Changes to a nanobody against a Sutterella KTSC domain-containing protein

Target, a KTSC domain-containing protein from Sutterella: MKRIPIHRGGITSAGYDRTRRWLDVEFDTKRVLRAENVGSEIADRFLHSSAPHEYWKEEIEDVYTVREISAKESDEEKPAAKKSIDDLKRLFGDL

Starting nanobody, numbered sequentially along its chain: QVQLQESGGGLVQPGGSLRLSCAASGTDFSRRSMGWYRQAPGKERELVASIGKSGGKNYAESVEGRFTISRDNVKNTLYLQMNSLKPEDTAMYYCRDFKANSWGQGTQVTVSS

Folding the sequences together gives this model.
């Protein structure tokens, strides 16, 4: 899963996998939490929120199954971080 | 104390529609995330749809495009519009207030030819 930088409210980054319906949130403590069965509307609202930590606490963590994931699970889509989707092809093609 | 009462279940033919209601009291409804769950015999309860206090909606993949969750904060009522019903939608349907971790008694939906 690719994550984009957030750097706000104690959240370092977050990402969404639409196919698996996973919303992953990395906190400044280095913990990564995965909310499962999350639809794209909720993910979009979280990612565009001016207060993402409050959105997480009030509208996500009590509604969805949330678990902490390991560094191994967190690495599934790391090469796409900080790049546009179009840049993903160049990174993998040049490597 | 939070009280939730579901209604609107019944027997319907495949392809039919039903509208479920959940009347809430004893809670600050407009500030709550609310949801519909269902439980078929021998299965665990599963989340069908949820709606946040800000209006964000989520659906189980199996019902997306067929079911619509909504709320009326004046009447303190949660709704589930169920269209294009299938036999696998047969279950007891429960309303939930996530913060209070409160459930209603359920309303039975049976889809049978």

All structures and binding effects described here are predicted by computer, and none has been measured.

1. What happens when the starting binder, the first working design, has Gly55 changed to Arg and Gly56 to Met in CDR2?

Prediction: A large predicted loss. Both glycines lie lightly against target Glu41 and Arg45, and Gly56 also grazes target Ile42. The mutant cannot be placed reliably on the target. Long side chains may crowd this helix or distort the binder's loop, though neither change is tested alone.

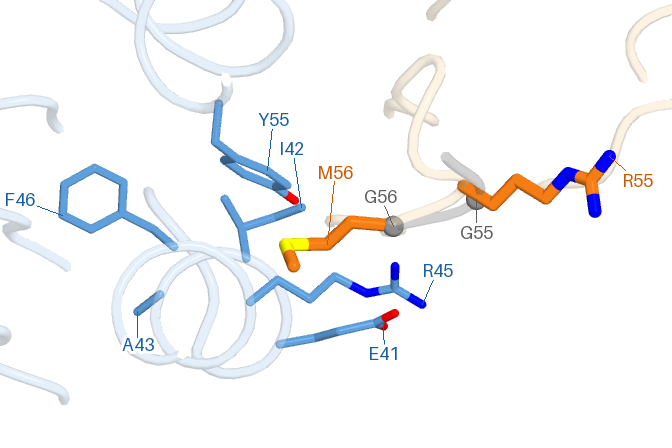
Gly55 to Arg and Gly56 to Met laid onto the earlier pose, with old residues gray, new ones orange and target residues, including Glu41, Ile42 and Arg45, blue. Each close-up shows one of several predicted models, with close polar atoms joined by dashes; the text goes by what most predictions agree on, which may be fewer bonds.

2. How does the binder respond to Arg31 to Lys in CDR1 with Phe98 to Tyr in CDR3?

Prediction: Predicted affinity is about the same, and neither change is kept. Position 31 makes no lasting target contact with either side chain. Tyr98 rests on target Val63 as Phe98 does, so the aromatic contact survives.

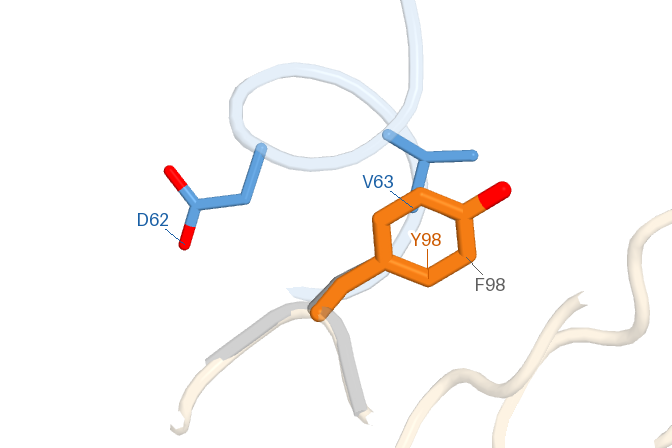
Phe98 to Tyr beside target Asp62 and Val63.

3. What follows from Gly52 to Tyr and Asn58 to Ile, both in CDR2?

Prediction: The mutant underperforms badly in silico, with no dependable binding position. In the working design, Gly52 brushes target Glu59, while Asn58 hydrogen-bonds to the target backbone at Asn37 and Gly39 and lies against its Ile42 and Tyr64. An isoleucine side chain cannot form those bonds, and tyrosine may not fit in place of glycine. Either could explain the result.

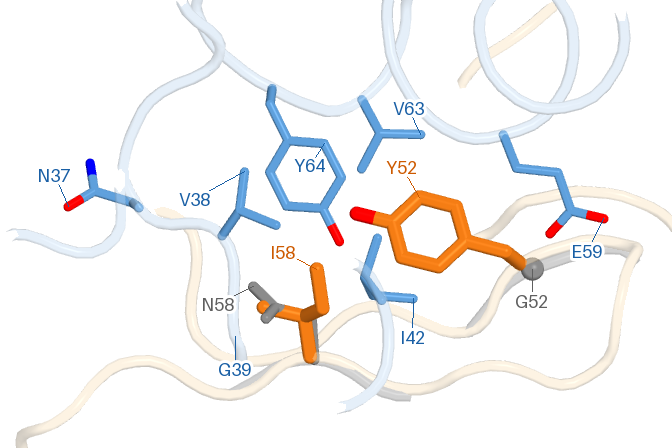
Gly52 to Tyr and Asn58 to Ile laid onto the earlier pose, near target Asn37, Gly39, Ile42, Glu59 and Tyr64.

4. What if Gly52 to Leu is paired with Phe98 to Tyr?

Prediction: Predicted affinity is far lower. No convincing complex forms, so the new contacts are unknown. Since mutant 2 tolerates Tyr98, leucine is the likelier cause, perhaps lacking room where glycine approaches target Glu59.

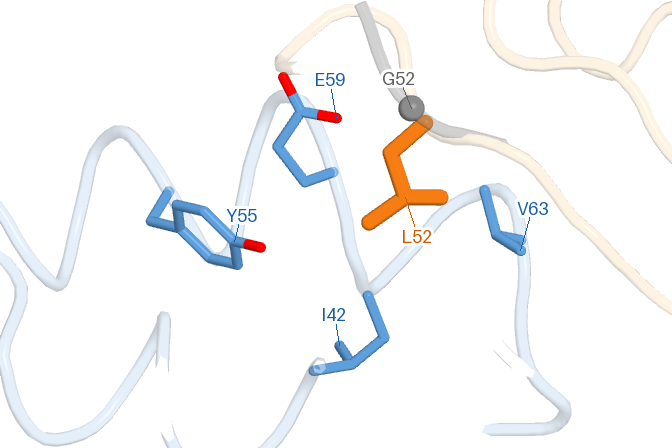
Gly52 to Leu among target Ile42, Tyr55, Glu59 and Val63.

5. What does Phe98 to Met do?

Prediction: It brings a large predicted loss. Methionine still touches target Val63, and binder Lys99 even gains a salt bridge to target Glu58, so the contacts do not explain the result. A flat, rigid ring may cover the valine better than a flexible chain does.

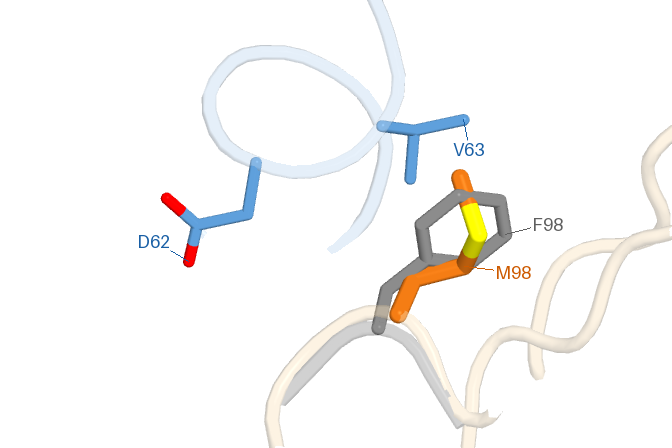
Phe98 to Met beside target Asp62 and Val63.

6. How does Phe98 to Tyr fare alone?

Prediction: It roughly matches the working design in silico, and Phe98 stays. Either ring sits on target Val63, and the added hydroxyl seems to matter little. As in mutant 2, binder Lys53 settles against target Glu58 while binder Asn58 loses contact with target Ile42.

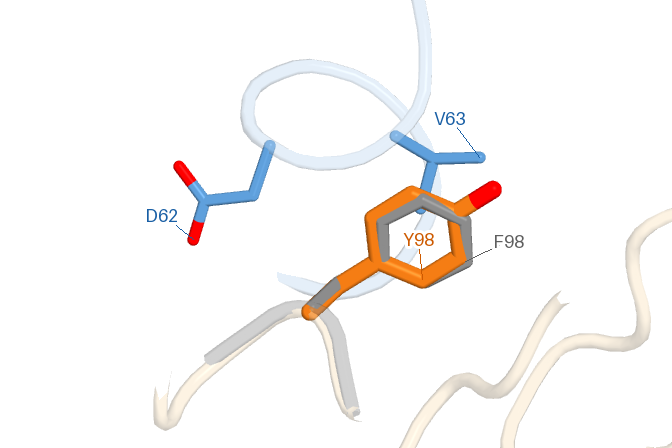
Phe98 to Tyr with target Asp62 and Val63.

7. And Phe98 to His?

Prediction: Predicted affinity is lower. The contact with target Val63 persists, leaving no obvious cause. Histidine's smaller, more polar ring plausibly suits a hydrophobic valine less well than the ring of phenylalanine or tyrosine.

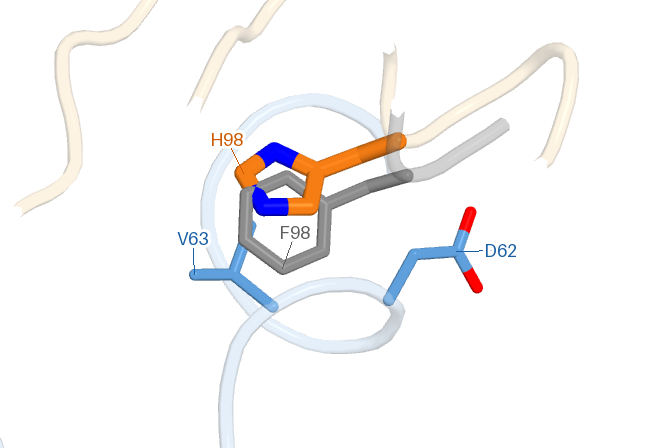
Phe98 to His next to target Asp62 and Val63.

8. What comes of Asn58 to Tyr in CDR2?

Prediction: This mutant underperforms in silico. It docks differently, with Tyr58 against target Phe27 and His53, giving up asparagine's hydrogen bonds to target Asn37 and Gly39. The original site probably needs a compact amide to pair with the exposed backbone of that loop.

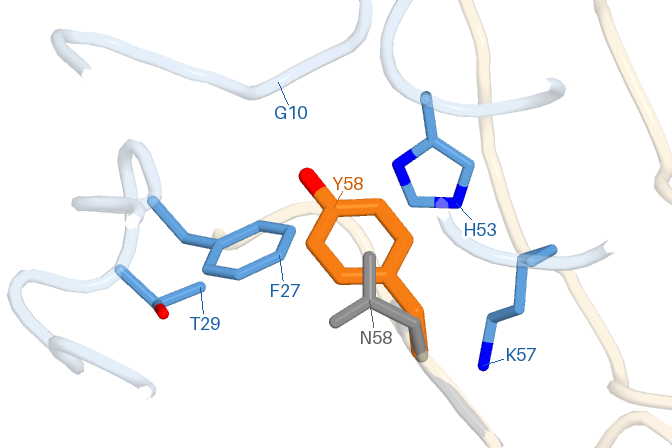
Asn58 to Tyr near target Phe27 and His53, with the old binder laid onto the new pose.

9. What is the effect of Lys57 to Asp in CDR2?

Prediction: The predicted loss is large. Lys57 skims target Glu41 and Ile42, whereas Asp57 just reaches target Tyr64 in a shifted complex. Binder Lys53 loses its salt bridge to target Glu58, and binder Ser54 and Asn58 lose their respective contacts with target Arg45 and Ile42. A negative charge may be repelled by this acidic surface, displacing the loop.

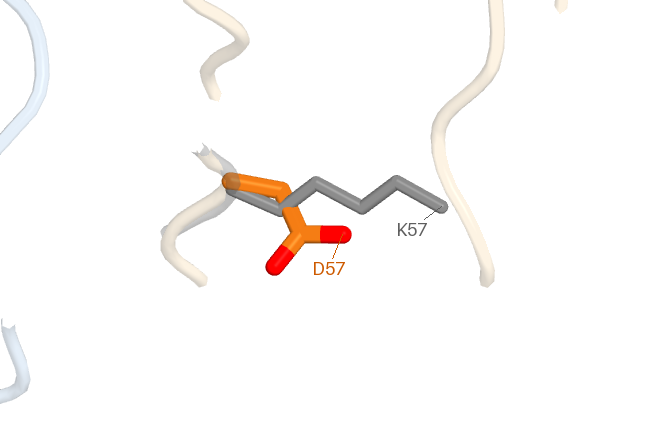
Lys57 to Asp, with the old binder laid onto the new pose and no target residue near enough to draw.

10. How does Tyr59 to Asn in CDR2 compare?

Prediction: Predicted affinity is essentially unchanged, and Tyr59 stays. Both residues hydrogen-bond to target Arg21 through their backbone, which may be why the ring is dispensable. Binder Ser50 gains a hydrogen bond to target Tyr64, while binder Glu64 loses its salt bridge to target Arg21.

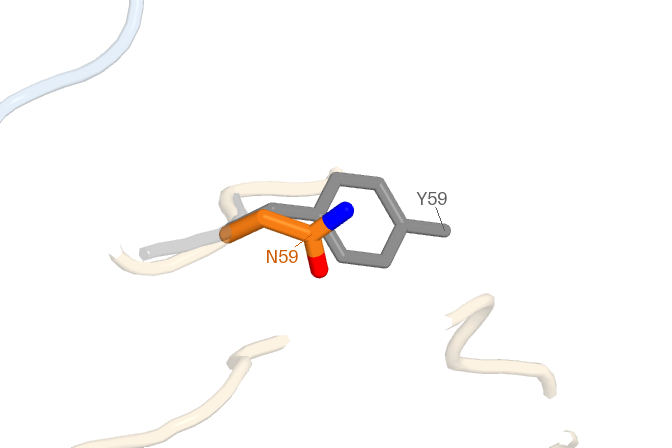
Tyr59 to Asn, with no target residue near enough to draw.

11. What about Lys57 to Met?

Prediction: Predicted affinity is lower. Methionine grazes target Glu41 and Ile42 just as lysine does, so contacts alone give no reason. Together with mutant 9, however, this suggests that charge matters near the glutamate: positive is favored, neutral less so and negative least.

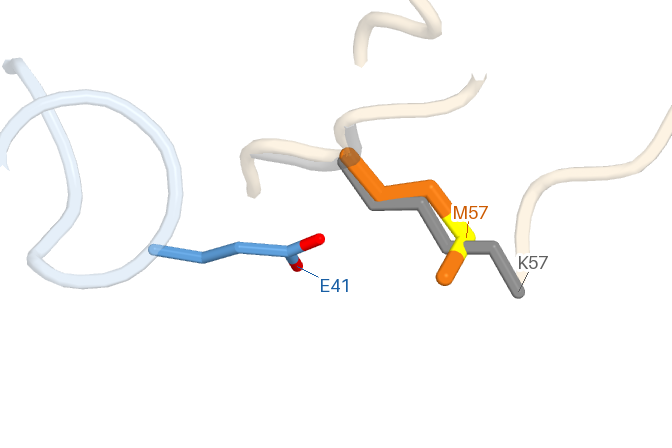
Lys57 to Met beside target Glu41.

12. What results from Ser54 to Lys in CDR2 with Lys99 to Tyr in CDR3?

Prediction: The pair underperforms by a wide margin in silico. Lys54 gains a salt bridge to target Glu58 and keeps a backbone hydrogen bond to target Glu59, but serine's side-chain bond to that residue and its backbone bond to target Arg45 disappear. Position 99 has no stable contact either way. Losing the small hydroxyl may be costly, though removing a positive charge at 99 could also contribute.

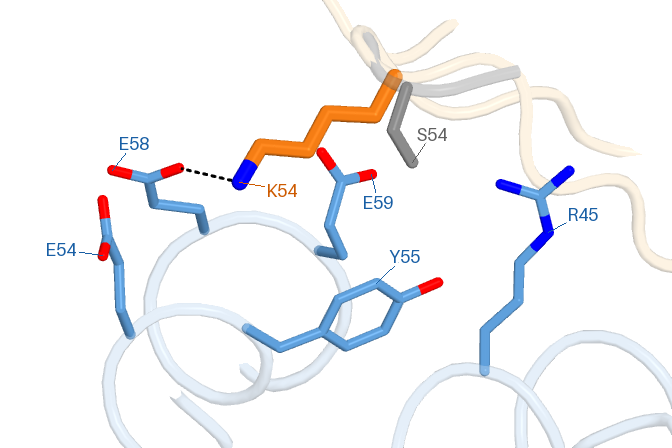
Ser54 to Lys among target Arg45, Glu58 and Glu59.

13. What does Ser33 to Asn in CDR1 do?

Prediction: It gives a large predicted gain, and this mutant becomes the working design. Serine only brushes target Glu58, Glu59 and Val63. Asparagine hydrogen-bonds to the target's Glu58 backbone and to its Asp62, and rests on its Val63, so the longer amide appears to span a gap that serine cannot. Binder Lys53 also closes against target Glu58 and Glu59, and the backbone of binder Lys57 bonds to target Glu41, although binder Ser54 loses its bond to target Arg45.

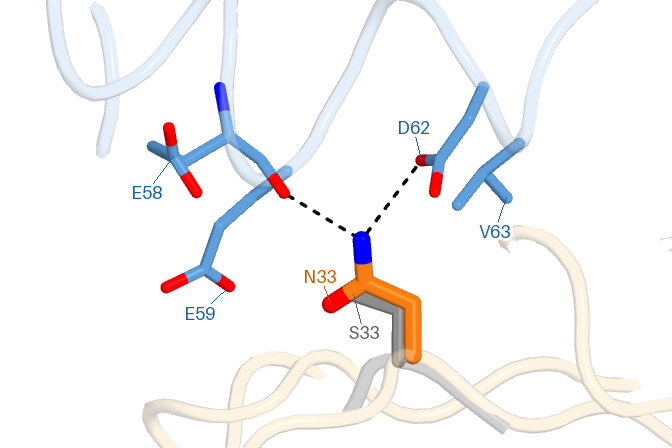
Ser33 to Asn facing target Glu58, Glu59, Asp62 and Val63.

14. With Asn33 in place, what follows from Gly52 to Met and Ser54 to Leu?

Prediction: Predicted affinity is far lower. Met52 presses on target Glu59 and Val63. Leu54 touches that glutamate and gains a backbone bond to target Arg45, but both of serine's hydrogen bonds to target Glu59 are gone. Binder Asn33 and Phe98 also lose their contacts with target Asp62. Hydrophobic bulk seems to disrupt a close polar fit, though each change's share is unknown.

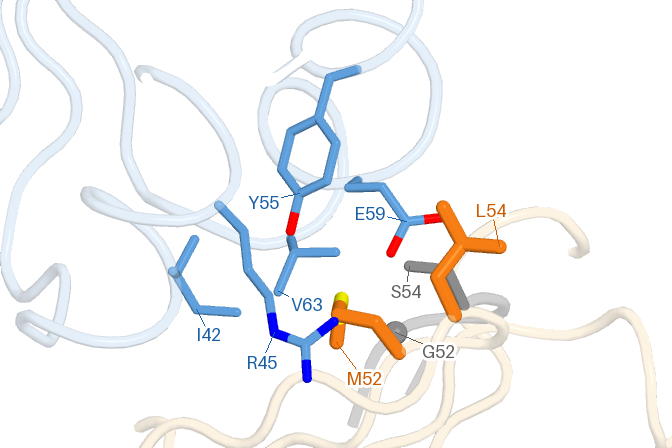
Gly52 to Met and Ser54 to Leu near target Arg45, Glu59 and Val63.

15. How does the working design respond to Tyr59 to Arg?

Prediction: With a large predicted loss. Where tyrosine makes a backbone hydrogen bond to target Arg21, arginine brings two positive charges together. The binder shifts, gaining some contacts but losing the backbone bonds from its Ser54 and Lys57 to target Glu59 and Glu41. Since neutral asparagine is tolerated in mutant 10, repulsion is a likelier cause than the missing ring.

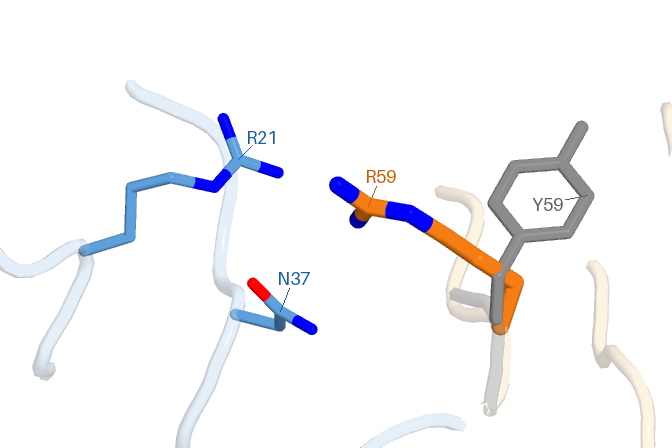
Tyr59 to Arg near target Arg21 and Asn37, with the old binder laid onto the new pose.

16. What happens with Asp28 to Pro in CDR1 and Phe98 to Tyr?

Prediction: The mutant outperforms the working design in silico, and both changes are kept. The contacts do not show why: position 28 makes no lasting contact before or after, and either ring at 98 lies against target Asp62 and Val63. Proline may stiffen CDR1, and it removes a negative charge from a binder facing an acidic site. Tyr98 is neutral in mutant 6, but neither change is tested singly alongside Asn33, so neither can take the credit.

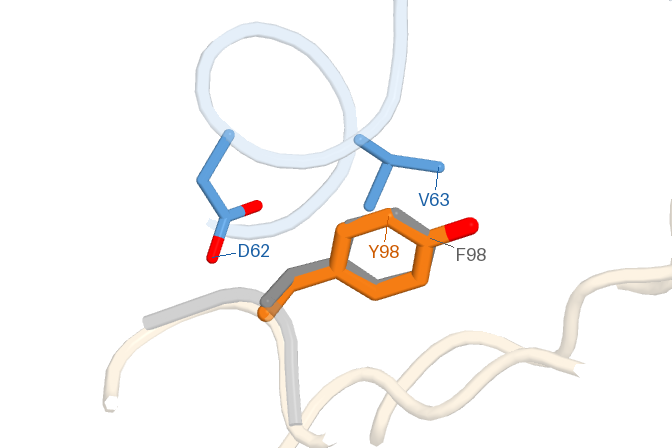
Phe98 to Tyr alongside target Asp62 and Val63.

The best design overall is mutant 16, carrying Asp28 to Pro, Ser33 to Asn and Phe98 to Tyr. Its predicted affinity is far higher than that of the starting nanobody, and its interface is modelled with confidence.

Final sequence: QVQLQESGGGLVQPGGSLRLSCAASGTPFSRRNMGWYRQAPGKERELVASIGKSGGKNYAESVEGRFTISRDNVKNTLYLQMNSLKPEDTAMYYCRDYKANSWGQGTQVTVSS

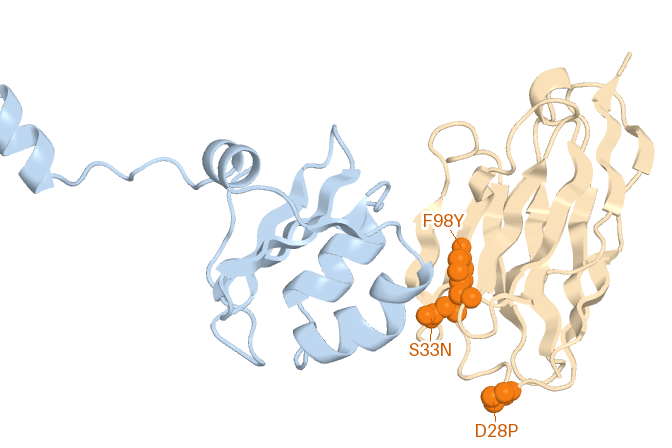
The whole final complex, with the target pale blue, the binder pale orange and side chains that differ from the start as orange spheres.

What does this target want from a binder? The predictions favor a close polar fit to its acidic helical surface. Binder Asn33 supplies an amide for target Asp62 and the Glu58 backbone, Lys53 a positive charge for target Glu58, and Ser54 a small hydroxyl for target Glu59. At binder position 98, Phe or Tyr is favored over His or Met for covering target Val63.

Further along the binder, the models favor a positive Lys57 near target Glu41 and a compact Asn58 for the target backbone at Asn37 and Gly39. Target Arg21 meets the backbone of binder position 59, where neutral Tyr or Asn serves, and the binder's framework residues Glu61 and Glu64, which are never varied.

The predictions argue against removing or reversing the charge at binder position 57, or placing a bulky ring at 58 or a positive charge at 59. They also favor leaving binder Gly52, Ser54, Gly55 and Gly56 small: every mutant that enlarges one shows a large predicted loss, although each of those mutants carries two changes.